# Minibinder variants against a bacterial rhodanese domain-containing protein

Target sequence: MSLPATPAAVVSHVLAFPAPTPEQSCDYMAAKLSYHADAWDVAEDLRNGIEAIVVIDTRSAAHYAAGHVPGAVSFPHRTMDAQSTAQLDRSKVYVTYCDGIGCNGSTKGAYKLARLGFQVKEMLGGLDFWIRDGQPVATGPEPGRMPAARPAIECAC

Starting binder sequence: SHHHHFFGEYFEDEDDLEELEYYFDKGESPEEAQRFIAAQREIGDEEDATFFENFLAYYAAAQ

The two are predicted to dock like this:
Amino acid sequence: MSLPATPAAVVSHVLAFPAPTPEQSCDYMAAKLSYHADAWDVAEDLRNGIEAIVVIDTRSAAHYAAGHVPGAVSFPHRTMDAQSTAQLDRSKVYVTYCDGIGCNGSTKGAYKLARLGFQVKEMLGGLDFWIRDGQPVATGPEPGRMPAARPAIECAC
Amino acid sequence: SHHHHFFGEYFEDEDDLEELEYYFDKGESPEEAQRFIAAQREIGDEEDATFFENFLAYYAAAQ
């Protein structure tokens, strides 16, 4: 075995792993749309009083009290099992979140709920992106409520 | 306390000890902890099972 005699070609860092075929990308990206929800979409649903979703904060109770999505239910992923989930409404879609990138508590929570037969999605970017979007944050042990959308007919200025 | 994530980088679960102490202070029972250990181990979440094992050790030391 010997080293190459020629200089190394300049290679693309982005293409170090080749892009999938268009068909593979279509399947994967459709799945991503199914598994996730944008923070903005979650905020709009909460503002509009959509009851078909339940937002789940999968972090510790202490983190929840320090700041959480208004209306979210505190449900630490470590405590999810058949008994703790027995009273959840199975017709709802549960939207999990944690702190953000680098936090797998949302994925663990979604996985545990899905194994127990619940419909799930993850809020992309977690609480970090929620805050970056300028959305309201509730504090304390109670869920709070997302403020309603402003009426479109207001024209004071 | 922390102003989580207004403008900075974000990290998962920085203080498992704080969370463990919360369960102890609110009166979480050893029996409930054993239930969580079994449930988490059954689905292969060894990390969450270990968390509650650590709670049991903490509980025993506090007696």

All structures and outcomes described here are computed predictions, and no binding has been measured.

## Helices 3 and 4 around target R78

According to the prediction, the F36Y/F51Y variant binds far worse than the reference, at this point the starting design. Binder F36, in helix 3, rests against target T79 and D81, and F51, in helix 4, against target R78. Each mutation adds a hydroxyl to a contacting ring, and the variant cannot be placed reliably on the target. There may be no room for a polar group at one site or both.

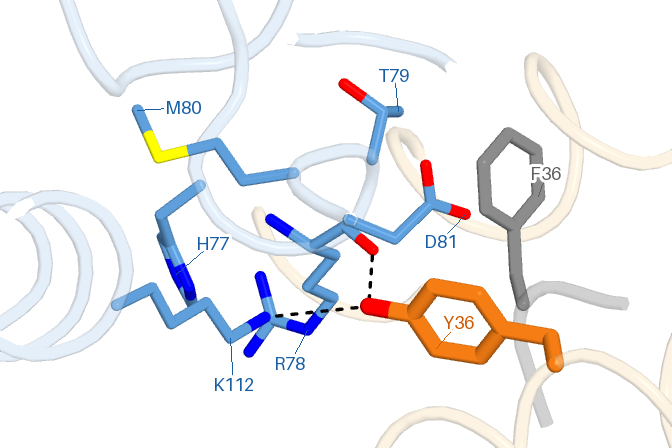
F36Y near target T79 and D81, with the old side chain in gray, the new one in orange and target residues in blue. Throughout, dashed lines are the polar contacts of just the one model drawn; the text counts only contacts that most of the models share.

Introducing Y23F/Q40T brings a large decline in predicted binding. In helix 2, binder F23 keeps the tyrosine's contact with target T79. In helix 3, Q40 hydrogen-bonds to target K112 and the backbone of R78 and M80, whereas T40 reaches only K112. The binder shifts, its I43 leaving target R115 and its D45 leaving target K112. The shorter side chain at 40 is a likely cause, though not an isolated one.

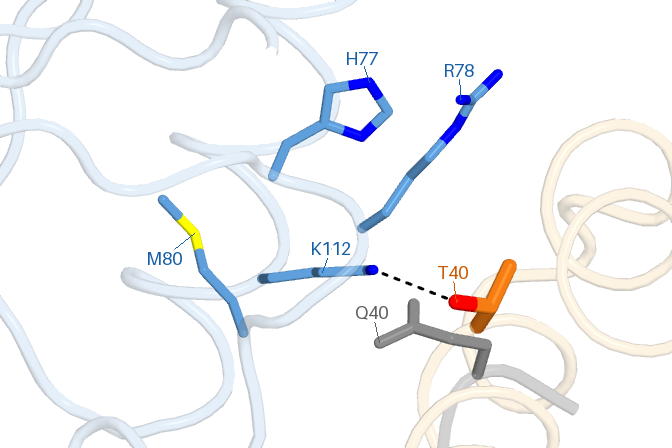
Q40T with target R78, M80 and K112.

The D48P variant is predicted to bind much less tightly than the reference. Binder D48, in helix 4, hydrogen-bonds to target H77 and forms salt bridges with R78, K108 and K112. With proline, the model finds no dependable binding mode. Proline removes the charge that complements this basic cluster and may also distort the helix.

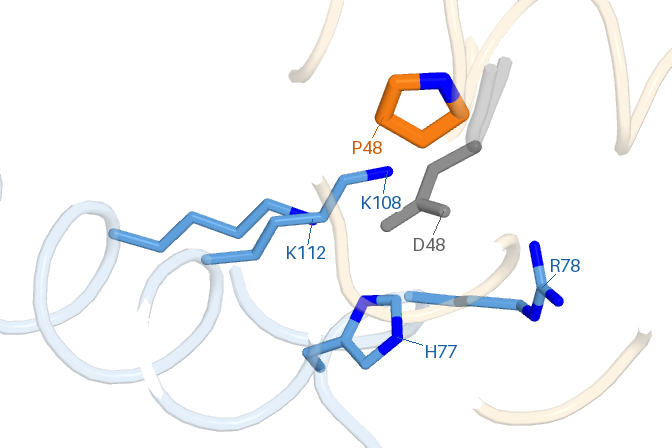
D48P overlaid on the reference pose, with target H77, R78, K108 and K112.

In the F6D/D48Q variant, the modelled hold on the target is far weaker, and the placement is again uncertain. Glutamine suits a helix and can hydrogen-bond, but cannot replace the salt bridges of binder D48. Lost charge would therefore explain both substitutions at 48. However, F6D, in helix 1 and without a regular target contact, could also disturb the fold.

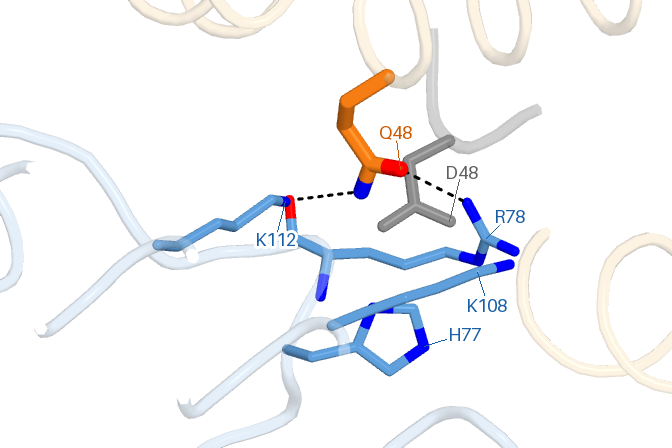
D48Q with target H77, R78, K108 and K112.

## Helix 1 and the contacts of helices 2 to 4

The prediction has H5I binding worse than the reference. Neither histidine nor isoleucine at this helix 1 position touches the target consistently. Elsewhere, binder A39 loses contact with target D81, Q40 loses its bond to the target M80 backbone, and D45 no longer lies against target K112. The effect appears indirect, and the contacts do not reveal how it arises.

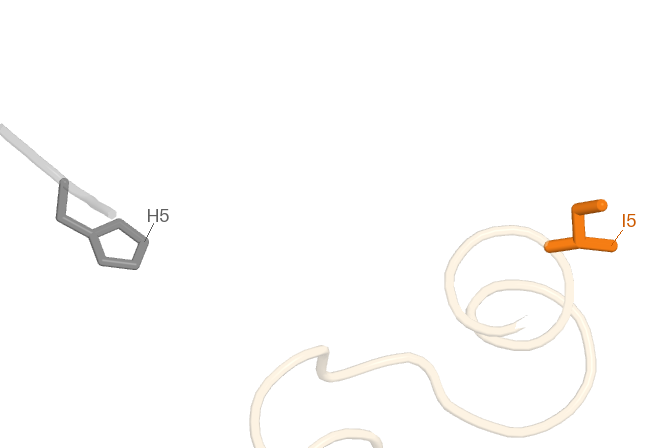
H5I, with the reference binder overlaid on the new pose and no target residue close enough to draw.

With E12D/R35Q, predicted binding declines. Binder position 12 lies in a loop and engages the target with neither side chain. R35, in helix 3, forms a salt bridge with target D81 and both touches and hydrogen-bonds to Q83. The shorter, neutral Q35 keeps none of this, the binder moves, and its F36 parts from target D81. The lost charge pair is the more plausible cause.

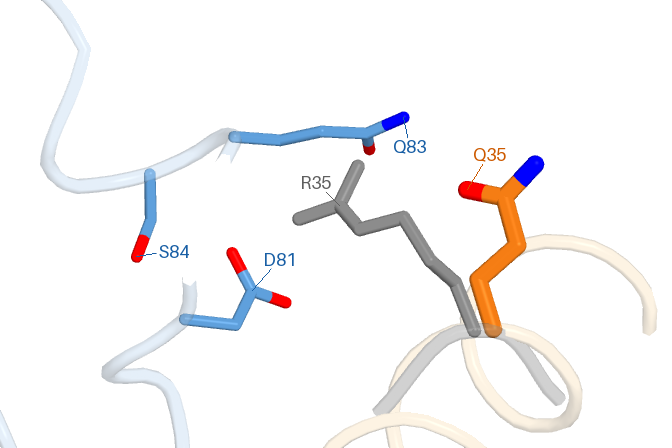
R35Q with target D81, Q83 and S84.

The Y10D/E19D variant is expected to bind far less tightly than the reference and has no well-defined position on the target. Binder E19, in helix 2, lies against target S60 and R78 and forms a salt bridge with the arginine. Aspartate keeps the charge but may lack the reach. Y10D replaces a helix 1 aromatic that has no lasting target contact, so damage to the fold is also possible.

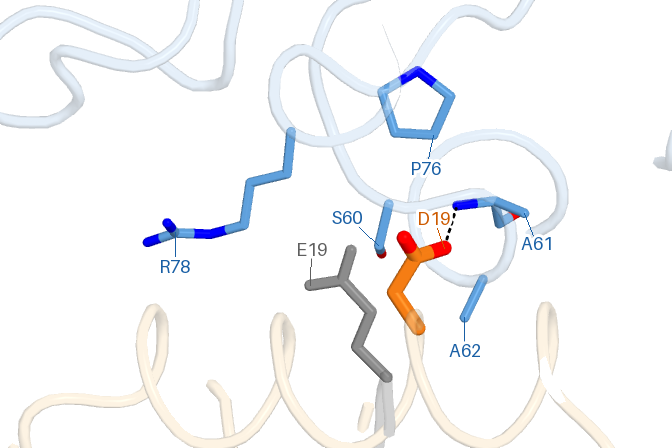
E19D with target S60, P76 and R78.

For D16S/A39M, the computed hold is much weaker, with no reliable docking arrangement. Serine removes the acid through which binder D16, in helix 2, pairs with target R78. Methionine adds bulk in helix 3 where the small A39 sits against target D81. Either lost attraction or crowding could be responsible.

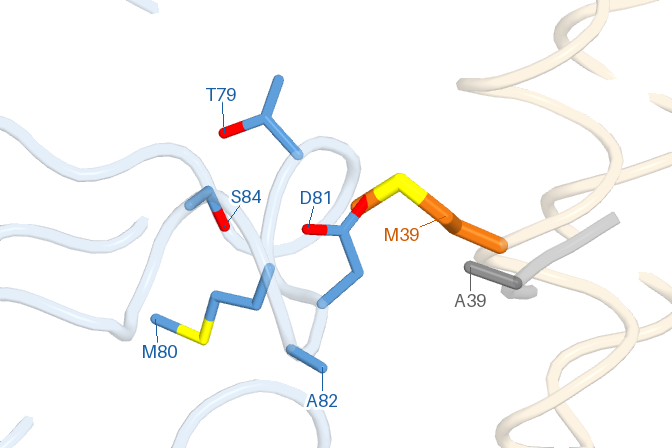
A39M overlaid on the reference pose, with target T79, M80 and D81.

According to the prediction, F6L/L20A binds better than the reference, and both mutations are carried forward as the new reference. Binder positions 6 and 20, in helices 1 and 2, make no persistent target contact before or after. Binder Q40, however, now also lies against target K112. The smaller side chains may let the helices settle differently, but neither mutation can be credited individually.

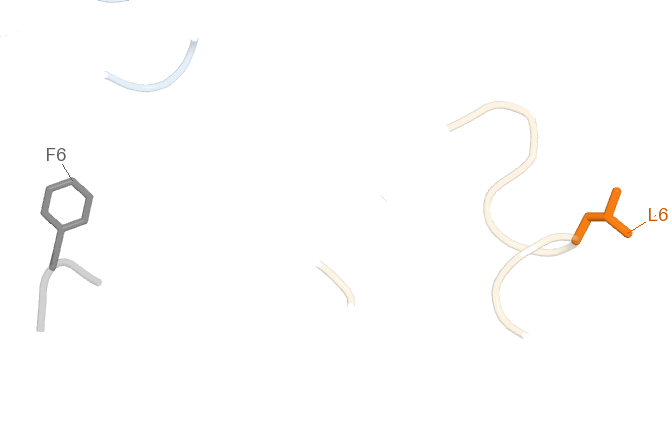
F6L, with the previous binder overlaid on the new pose and no target residue close enough to draw.

Introducing E19R/A39L causes a steep fall in predicted binding and leaves the placement unresolved. Arginine replaces the salt bridge between binder E19 and target R78 with probable repulsion. Leucine enlarges binder A39, which in this reference just grazes target D81. As with the earlier methionine, crowding is plausible, but both enlargements accompany the loss of an acid that pairs with target R78.

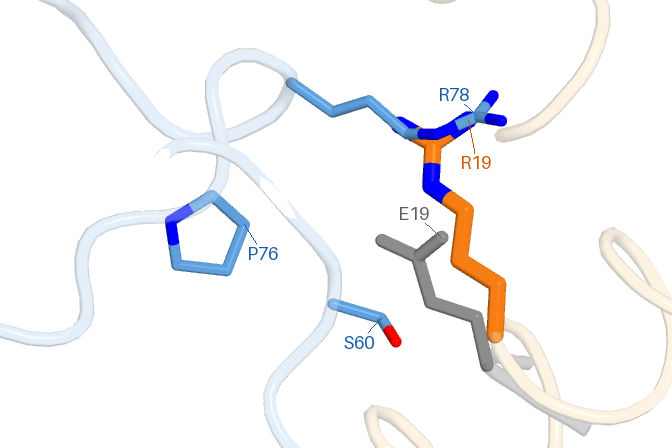
E19R overlaid on the reference pose, with target S60, P76 and R78.

The Y22V/F51S variant is modelled as binding much less tightly than the reference, without a trustworthy pose. Binder Y22, in helix 2, covers target A61, and F51 lies along target R78. Valine and serine offer far less surface than these rings. Together with the earlier tyrosine, this suggests a preference for phenylalanine at 51, although neither substitution is tested alone.

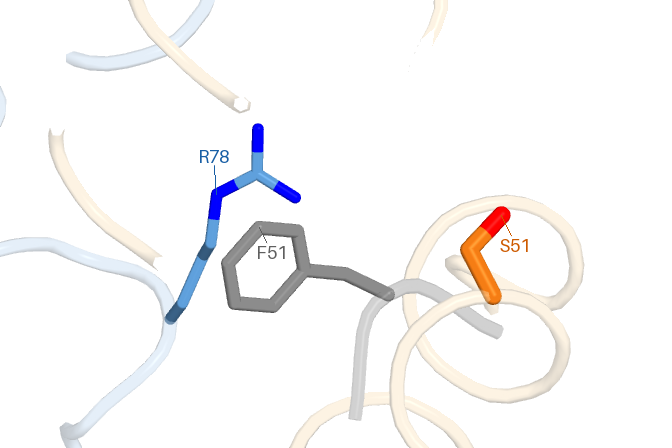
F51S overlaid on the reference pose, with target R78.

In R35L/D48P, the predicted hold is far weaker, and no convincing complex emerges. The mutations remove the charges that pair binder R35 with target D81 and binder D48 with target R78, K108 and K112. D48P alone is already very damaging in the starting design, so little can be inferred about leucine at 35.

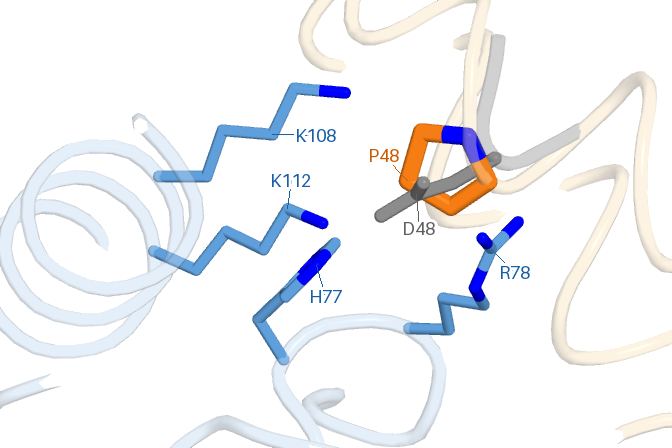
D48P overlaid on the reference pose, with target H77, R78, K108 and K112.

## Helix 3 and neighboring binder positions

The prediction shows S29T binding essentially no differently from the reference, and the mutation is not kept. Neither serine nor threonine at this loop position has a stable target contact. Binder R35 regains a hydrogen bond to target Q83, with no evident benefit.

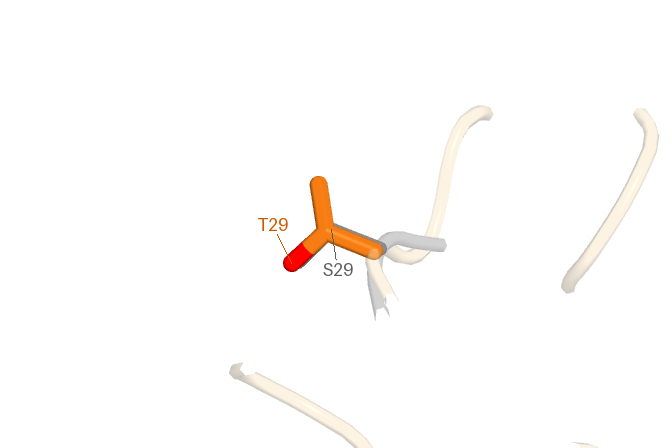
S29T, with no target residue close enough to draw.

With D16Q/Q40G comes a large drop in predicted binding. Binder Q16 only brushes target R78, where aspartate forms a salt bridge. G40 loses the glutamine's hydrogen bonds to target K112 and the R78 and M80 backbone, keeping just a faint touch on K112. As in the variant containing Q40T, binder I43 leaves target R115 and binder D45 leaves target K112. The repetition suggests that Q40 helps seat this region, although D16Q may add to the decline.

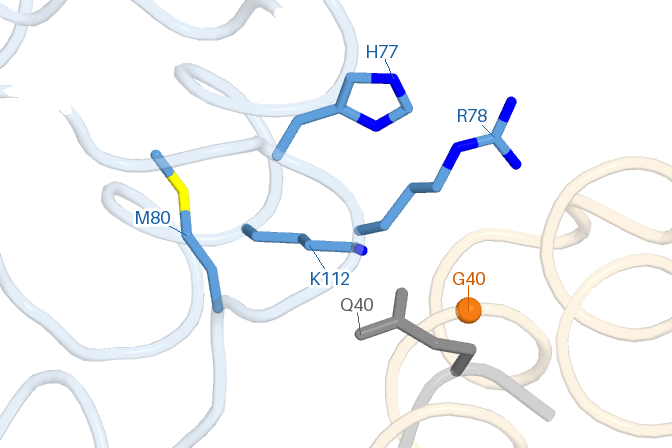
Q40G with target R78, M80 and K112.

The I43W variant is expected to bind about as tightly as the reference and is not retained. Binder I43, in helix 3, rests against target Y111, K112 and R115. Tryptophan keeps K112 and R115, extends to M80, D81 and L116, and trades packing against Y111 for a backbone hydrogen bond. The site evidently accommodates bulk, but the wider footprint brings no predicted gain.

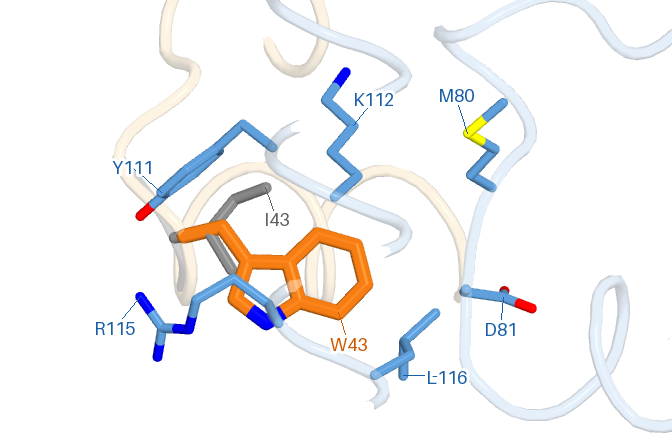
I43W with target M80, D81, Y111, K112, R115 and L116.

In the F36M variant, the modelled hold is weaker. Binder M36 keeps target T79 but loses D81. Packing also disappears between binder Y23 and target T79, binder Q40 and target K112, and binder I43 and target Y111. New backbone hydrogen bonds, from binder E42 to target R115 and from I43 to target Y111 and R115, do not compensate. The flat, nonpolar phenyl ring may fit here better than either a flexible chain or the earlier tyrosine.

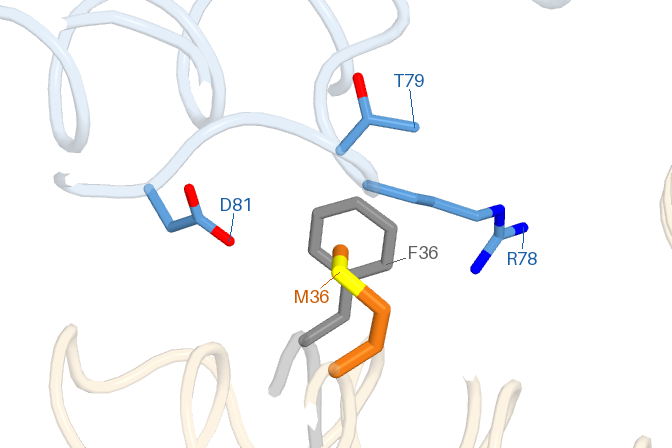
F36M with target R78, T79 and D81.

According to the prediction, E18N binds about as well as the reference, which stays unchanged. Binder E18, in helix 2, touches target A62, and the shorter asparagine lets this contact go. Unlike its neighbor E19, this glutamate forms no salt bridge with the target, which may explain why it is dispensable.

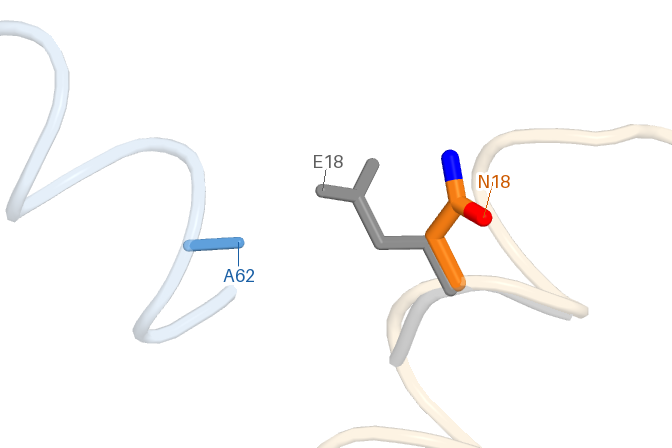
E18N with target A62.

Introducing I43M improves predicted binding, and the mutation is kept. Binder M43 still lies against target K112 and R115 and exchanges packing against Y111 for a backbone hydrogen bond. That bond also appears in I43W and F36M, so it is unlikely to explain the gain alone. In addition, binder Q40 now rests against target R78, and binder E42 forms a salt bridge with target R115. An unbranched, flexible side chain may let helix 3 settle in a way that isoleucine and tryptophan do not.

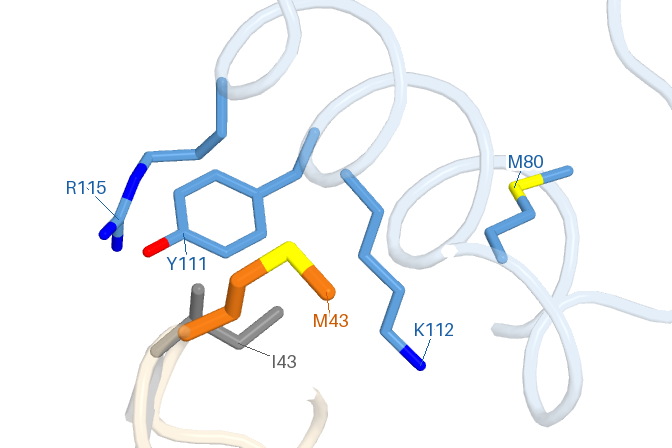
I43M with target M80, Y111, K112 and R115.

## The interface as a whole

The best design is F6L/L20A/I43M, which has a confidently modelled interface and is predicted to bind far better than the starting design.

Final binder sequence: SHHHHLFGEYFEDEDDLEEAEYYFDKGESPEEAQRFIAAQREMGDEEDATFFENFLAYYAAAQ

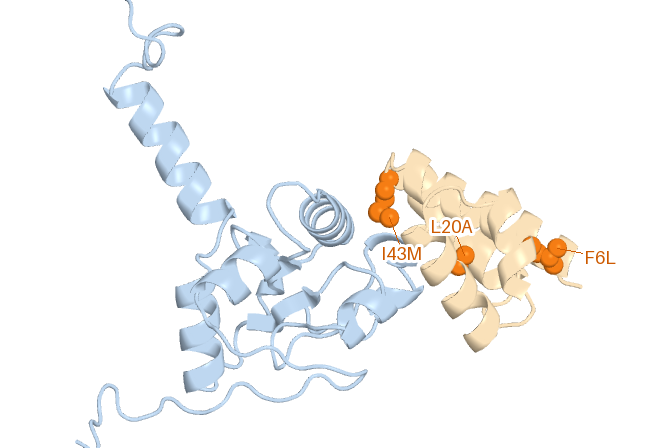
The final complex, with the target in pale blue, the binder in pale orange and the side chains that differ from the start as orange spheres.

The predictions favor a binder that surrounds target R78 with acids at 16, 19 and 48 and phenylalanines at 51 and 52. Binder D48 also pairs with target K108 and K112, supported by D45 at both lysines and E47 at K108. The roles of positions 45, 47 and 52 rest on contacts alone, since they are never mutated.

Along helix 3, the favored residues are arginine at 35 opposite target D81, phenylalanine at 36 against T79 and D81, and probably a small residue at 39. Position 40 suits a glutamine long enough to reach the target backbone, and position 43 a flexible methionine against target K112 and R115. In helix 2, tyrosines at 22 and 23 cover target A61 and T79.

The predictions argue against neutralizing, shortening or reversing the acids around target R78, placing proline at 48, truncating Q40 and replacing the contacting phenylalanines, although much of this evidence comes from paired mutations. Added contacts do not guarantee better predicted binding, and positions without target contacts can shift it in either direction.